The target is peptide deformylase from Acetobacter syzygii.

Target sequence: MTVQPIIFFPDQRLKQICAPVIEFDNALRTLTVDLLDTLRAAPGIGITAPHIGINQRVVLLDLPQSNMPEIYINPEITWLSDNKKQNEEGSISMPGISAPVERSVTIRFCYTDLYGKEHTEEADGLRSICLQHEIDQLNGIFWIQRLSALRRTRLLTRYKNI

Starting nanobody, numbered sequentially along the chain: QVQLQESGGGLVQPGGSLRLSCAASGSISSFHKMGWYRQDPGKGRELVALITSRGSTYYAGSVKGRFTISRDNAKNTVYLEMSSLKPEDTAVYYCNAKKLPSSLLLEQFWGQGTQVTVSS

Modelled complex:
Amino acid sequence: MTVQPIIFFPDQRLKQICAPVIEFDNALRTLTVDLLDTLRAAPGIGITAPHIGINQRVVLLDLPQSNMPEIYINPEITWLSDNKKQNEEGSISMPGISAPVERSVTIRFCYTDLYGKEHTEEADGLRSICLQHEIDQLNGIFWIQRLSALRRTRLLTRYKNI
Amino acid sequence: QVQLQESGGGLVQPGGSLRLSCAASGSISSFHKMGWYRQDPGKGRELVALITSRGSTYYAGSVKGRFTISRDNAKNTVYLEMSSLKPEDTAVYYCNAKKLPSSLLLEQFWGQGTQVTVSS
Repeated sequence: MTVQPIIFFPDQRLKQICAPVIEFDNALRTLTVDLLDTLRAAPGIGITAPHIGINQRVVLLDLPQSNMPEIYINPEITWLSDNKKQNEEGSISMPGISAPVERSVTIRFCYTDLYGKEHTEEADGLRSICLQHEIDQLNGIFWIQRLSALRRTRLLTRYKNI
Repeated sequence: QVQLQESGGGLVQPGGSLRLSCAASGSISSFHKMGWYRQDPGKGRELVALITSRGSTYYAGSVKGRFTISRDNAKNTVYLEMSSLKPEDTAVYYCNAKKLPSSLLLEQFWGQGTQVTVSS
């Protein structure tokens, strides 16, 4: 079992733009095992390498409707629908806090799988929301940065009082 | 408010078997993940076994092949079948359930714990 320590807000590593994965090797496979073990032990449905302090563009989702965890290497959103809705979000890196965040209902995105094969897909529903949240994290955008300045300030005050 | 009640702990000899049960006060079909953690005094809780709402299972390396997690939705109960028990399996075992609310964080619930002691 390889559960890793989670990086907590306001750690500056959560603001880094992650480097692309170049090598599809055993080190990458070990990283995905560590991420999955960490996600399973945590109260979340998505995780990225920066959540455990690793500066690489790797996302895992463990969605309720999926048979298996979803692994996305170097994911990139290529299109965002104009149709948007608010969804309650939080992060394993900021326990005890959640707030509504506006996300596109549908996205198109590309990614590479563990075997180095490229894919293009469309996502909607919870999967769309999770992908937008986690890809932001790869780009150094922590989820509270999607809130208005006023709402973010109020949320940070709540967090300090936890 | 969901409540979790563990049972089935006790004293057993090395090589023995125990079955832990975790009864929930509500429907377990609504939980995304349920599982068992264990804790030695003065240490953090370690994930032992996990079962998802879709029936996928995960085990810590130290228990794989010896422990089996299962669930019974009709009884709202999760089980941990423990065999080939070793002294290092001695711990307090906690049931945990994680429910998907409206947020991306899972709301989680803990039981009170049940002691498992493996000694000659």

All structures here are computed, so every effect on binding is a prediction rather than a measurement.

The first candidate makes the binder substitutions K98->Q, S102->A and L104->P in CDR3. K98 lies against target A42 and P43, S102 grazes target E88, and L104 rests on target E89, I129 and H133. Predicted binding is reduced, and the starting design is kept. No reliable complex emerges. Proline, which restricts the backbone and removes an NH donor, is a plausible but unisolated cause.

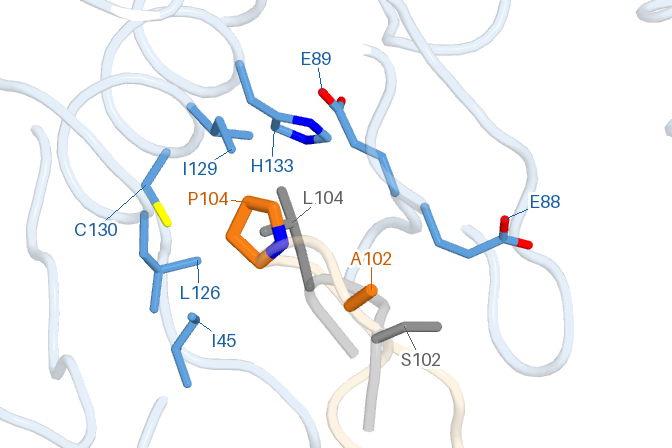
L104->P and S102->A near target E88, E89, I129 and H133, with old side chains gray, new ones orange and target residues blue. The close-ups each come from a single predicted structure, whose polar contacts are dashed; the discussion ignores those that don't recur across predictions.

Next come L50->M in CDR2, where leucine touches target R40, and S102->A and L104->M, beside target E88 and H133 respectively. The modelled interaction gets stronger, making this the best design so far. Binder positions 50 and 102 keep their partners, while M104 trades target I129 for C130. Flexible methionine may fit better against that helix, though any of the substitutions could contribute.

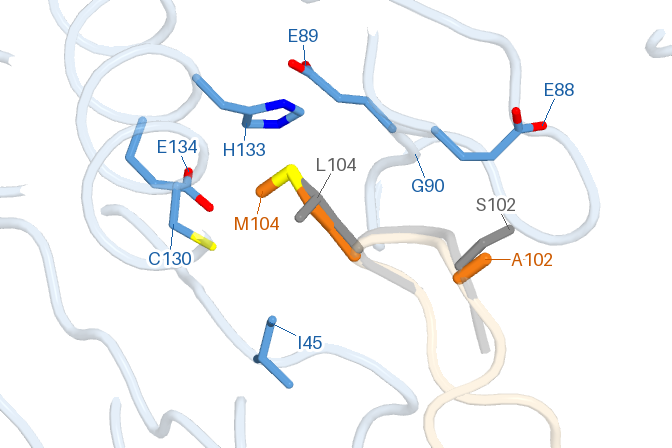
L104->M and S102->A near target E88, E89, C130 and H133.

L105->G removes a CDR3 side chain that covers target G90, S91 and I92. Predicted binding drops sharply, and leucine stays. The binder cannot be placed with confidence, probably because glycine both gives up nonpolar contact and loosens the loop.

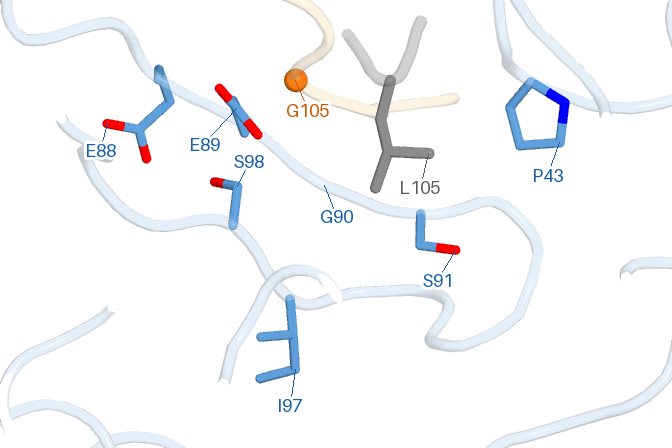
L105->G near target G90 and S91.

K98->E reverses the charge beside target A42 and P43, while A102->S restores serine near target E88. The modelled interaction gets much weaker, and both are dropped. The pose is uncertain. Since the starting binder accommodates S102, glutamate is the likelier problem, perhaps repelled by nearby backbone carbonyls.

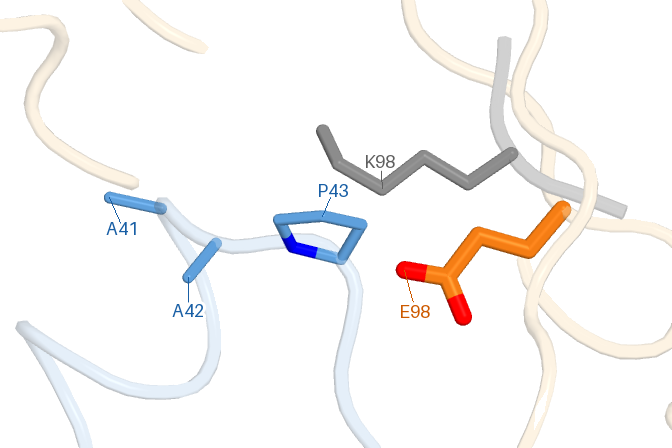
K98->E beside target A41, A42 and P43.

In CDR2, R54->S, S56->A and Y58->S shorten three side chains. R54 touches target Q65 and hydrogen-bonds to N67, S56 brushes target N67, and Y58 leans on target D37. Predicted binding is greatly reduced, so the candidate is set aside. No dependable pose remains, and this much trimming may leave CDR2 too little contact surface.

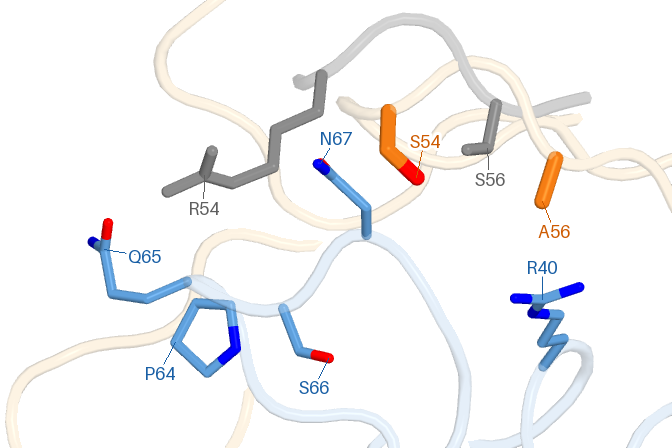
R54->S and S56->A near target Q65, S66 and N67.

M50->Q changes the CDR2 residue lying against target R40. Predicted binding is improved, and Q50 is carried forward. Its amide hydrogen-bonds to the backbone of target R40. Glutamine has about the reach of methionine, so the added polar bond likely explains the gain.

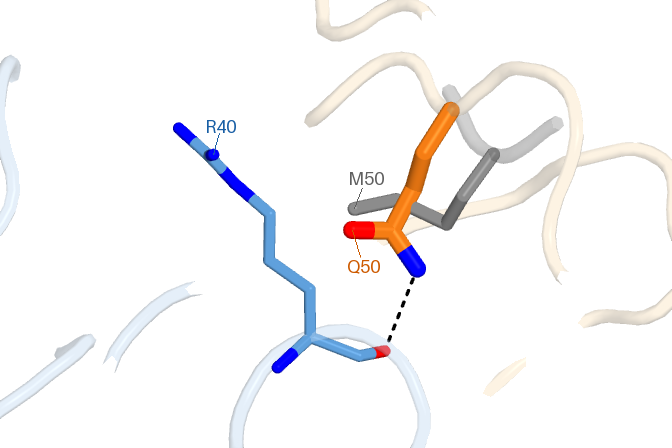
M50->Q beside target R40.

The next candidate combines H32->Y, Y58->M and M104->W. In CDR1, H32 bonds to the backbone of target D62 and touches P64. Y58 now rests on target R40, and M104 meets target E89, C130 and H133, with a backbone bond to target I45. The modelled interaction is far weaker, and none is retained. With no trustworthy pose, crowding by the larger rings is only a guess.

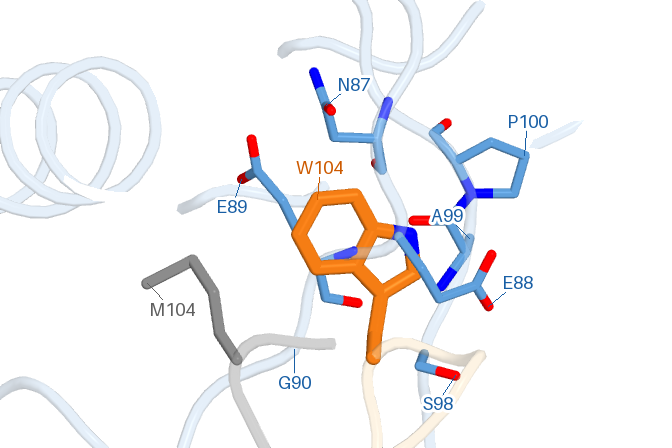
M104->W, laid onto the earlier design's pose, near target E88, E89 and G90.

Y58->H and K98->Q alter the binder's contacts with target R40 and P43, respectively. Predicted binding falls steeply, and the pair is discarded. The model finds no convincing placement. Histidine may cover the arginine less well than tyrosine, but the two effects are not separated here.

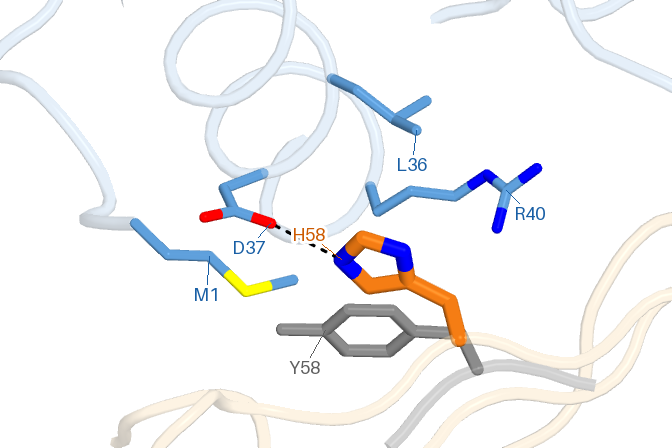
Y58->H near target D37 and R40.

S103->L enlarges a CDR3 residue that sits against target E88. The modelled interaction gets weaker, so serine stays. L103 reaches target N87, L126 and I129 and forms backbone bonds with target E88 and G90, while binder P101 loses target P64. These mostly favorable-looking contacts do not explain the result.

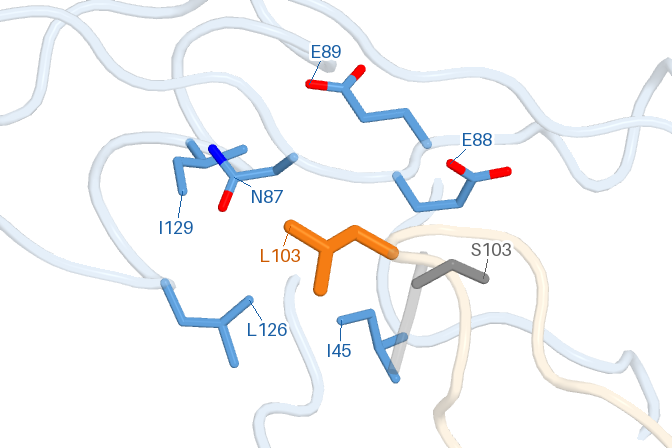
S103->L near target N87, E88, L126 and I129.

R54->V replaces the arginine that meets target Q65 and N67, and P101->R replaces a CDR3 proline lying on target I45 and P64. Predicted binding improves greatly, and this becomes the best design so far. V54 nestles against target Q65 and N67, while R101 only skims target G96 and S98. Binder L100 moves from target P64 to I45, and binder A102 settles onto target E88 and E89. Removing proline may let CDR3 seat better, although valine could be just as responsible.

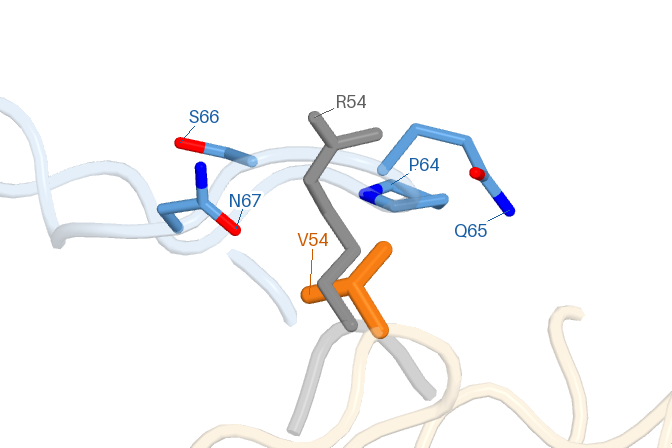
R54->V near target Q65 and N67.

S56->T, M104->L and L106->Q follow. S56 bonds to the backbone of target N67, and M104 contacts target I45, G46, C130, H133 and E134. L106, in CDR3, covers target P43 to I45 and makes a backbone bond to P43. Predicted binding is reduced, and all three are dropped. T56 loses its hydrogen bond, while L104 and Q106 add bonds to the backbone of target I45 and G44, respectively. The pose shifts, breaking the bonds from binder H32 to target D62 and from binder framework Y37 to target A41, which may outweigh the additions.

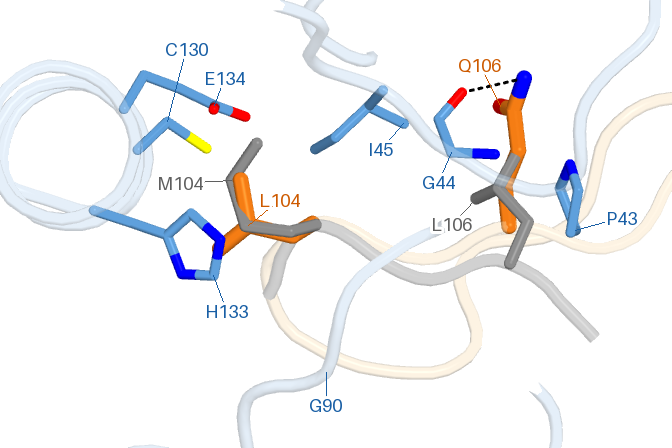
M104->L and L106->Q near target P43, G44, I45 and H133.

Another candidate carries Y58->L, R101->G and A102->I. The old residues touch target R40, target G96 and S98 (lightly), and target E88 and E89, respectively. The modelled interaction weakens markedly, and nothing is kept. L58 contacts target N67 instead of R40, G101 has no lasting partner, and I102 retains only target E88. Binder S103 also loses its backbone bond to target E88, suggesting that CDR3 is disturbed along with CDR2.

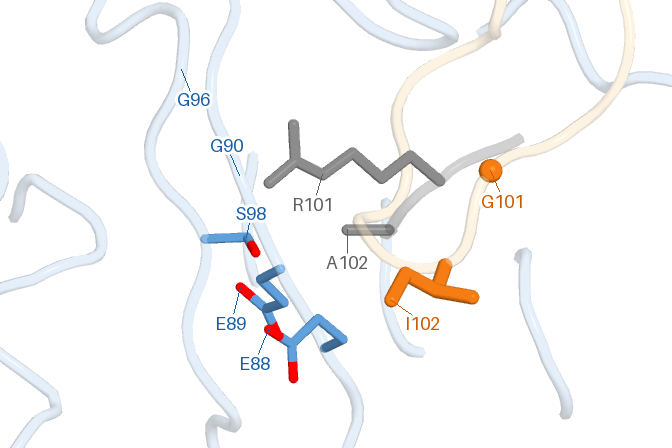
A102->I and R101->G near target E88, E89, G96 and S98.

K98->R, L100->E and S103->E all fall in CDR3. K98 touches target A42 and P43, L100 touches target I45, and S103 lies on target E89 with backbone bonds to E88 and G90. Predicted binding is much reduced, so the candidate goes no further. R98 bonds to the backbone of target R40, A42 and G44, but E100 merely grazes target P64 and L126, and E103 contacts target N87. The pose moves, and binder H32 and Y37 again lose their bonds to target D62 and A41. Glutamates probably suit this partly nonpolar, partly acidic surface poorly.

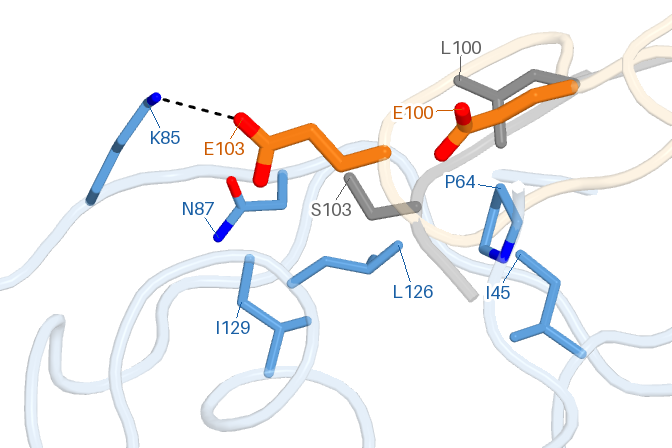
S103->E and L100->E near target I45, N87 and L126, with the old binder laid onto the new pose.

K98->Q alone removes the charge beside target A42 and P43. Predicted binding is essentially unchanged, and lysine stays. Q98 still touches target P43. In CDR1, binder K33 exchanges its salt bridge with target D62 for bonds to the backbone of target L39, A42 and G44, apparently an even trade. This points toward the accompanying substitutions as the trouble in the earlier Q98 candidates.

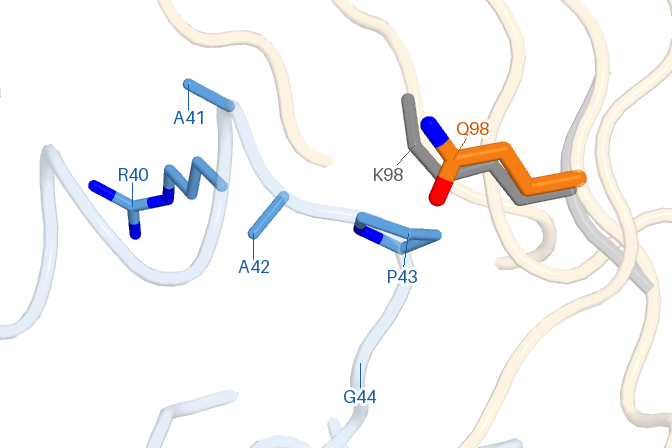
K98->Q beside target A42 and P43.

S103->Y and L106->F put rings where serine meets target E88 to G90 and leucine covers target P43 to I45. The modelled interaction gets far weaker, and neither is adopted. Y103 reaches target N87, L126 and I129, and F106 adds target P64. Yet binder H32 and Y37 lose their bonds to target D62 and A41, so the extra bulk may lever the binder out of place.

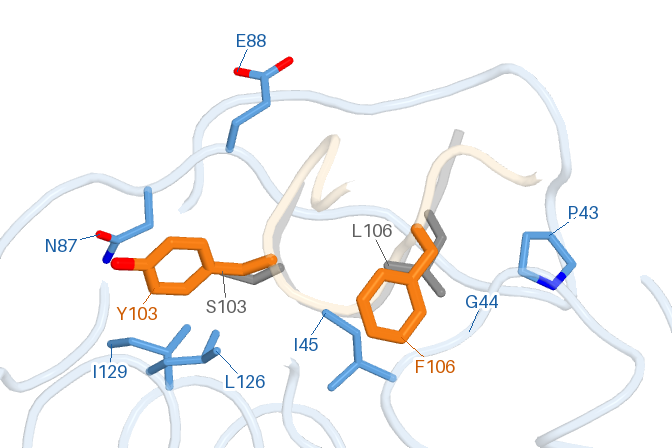
S103->Y and L106->F near target P43, I45, L126 and I129.

S53->N changes a CDR2 residue in faint contact with target Q65. Predicted binding stays about the same, and serine is retained. N53 finds no consistent partner, as expected at the edge of the interface.

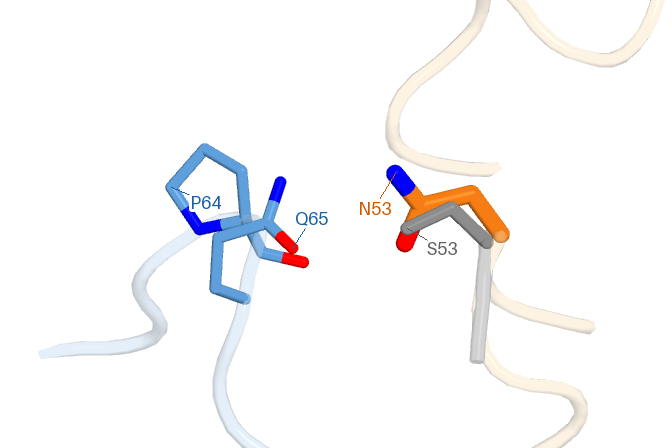
S53->N near target P64 and Q65.

K98->Q and S103->L are now paired, replacing the lysine on target A42 and P43 and the serine along target E88 to G90. The modelled interaction gets stronger, and both are kept. L103 preserves the backbone bonds and contacts target N87, E89, L126 and I129. Q98 touches target P43, binder H32 gains target I45, and binder K33 again swaps its salt bridge for bonds to the target backbone. Since Q98 alone is neutral, leucine's nonpolar contact likely supplies the gain. Its earlier setback suggests that it depends on the binder's V54, R101 or Q98.

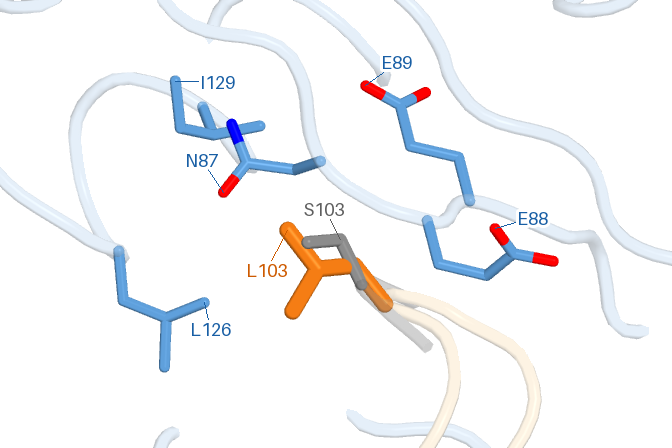
S103->L near target N87, E89, L126 and I129.

This candidate is the best overall, with a confidently modelled interface and far stronger predicted binding than the start. It carries L50->Q, R54->V, K98->Q, P101->R, S102->A, S103->L and L104->M.

Final sequence: QVQLQESGGGLVQPGGSLRLSCAASGSISSFHKMGWYRQDPGKGRELVAQITSVGSTYYAGSVKGRFTISRDNAKNTVYLEMSSLKPEDTAVYYCNAQKLRALMLLEQFWGQGTQVTVSS

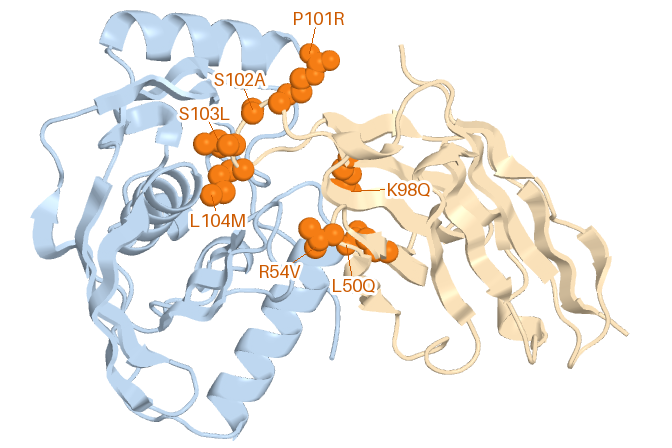
The whole final complex, with the target pale blue, the binder pale orange and side chains that differ from the start as orange spheres.

The predictions favor a nonaromatic, hydrophobic run at binder positions 103 to 106, held by backbone hydrogen bonds. Binder L103 reaches target L126 and I129, M104 meets target C130 and H133, L105 covers target G90 and S91, and L106 lies along target P43 to I45. L105 has the clearest individual support, while L103 helps only in the later design. Around this core, the models favor polar groups that bond to the target backbone: binder Q50 to target R40, H32 to target D62, Y37 to target A41, and K33 to target L39, A42 and G44. Binder position 98 accepts lysine or glutamine, and the V54 and R101 pair is favored.

The predictions argue against glycine at binder position 105. Less certainly, because these changes come in groups, they disfavor replacing binder Y58, adding glutamates or aromatic rings to CDR3, and placing proline at position 104. Extra contacts tend not to pay when the binder's H32 and Y37 lose their hydrogen bonds.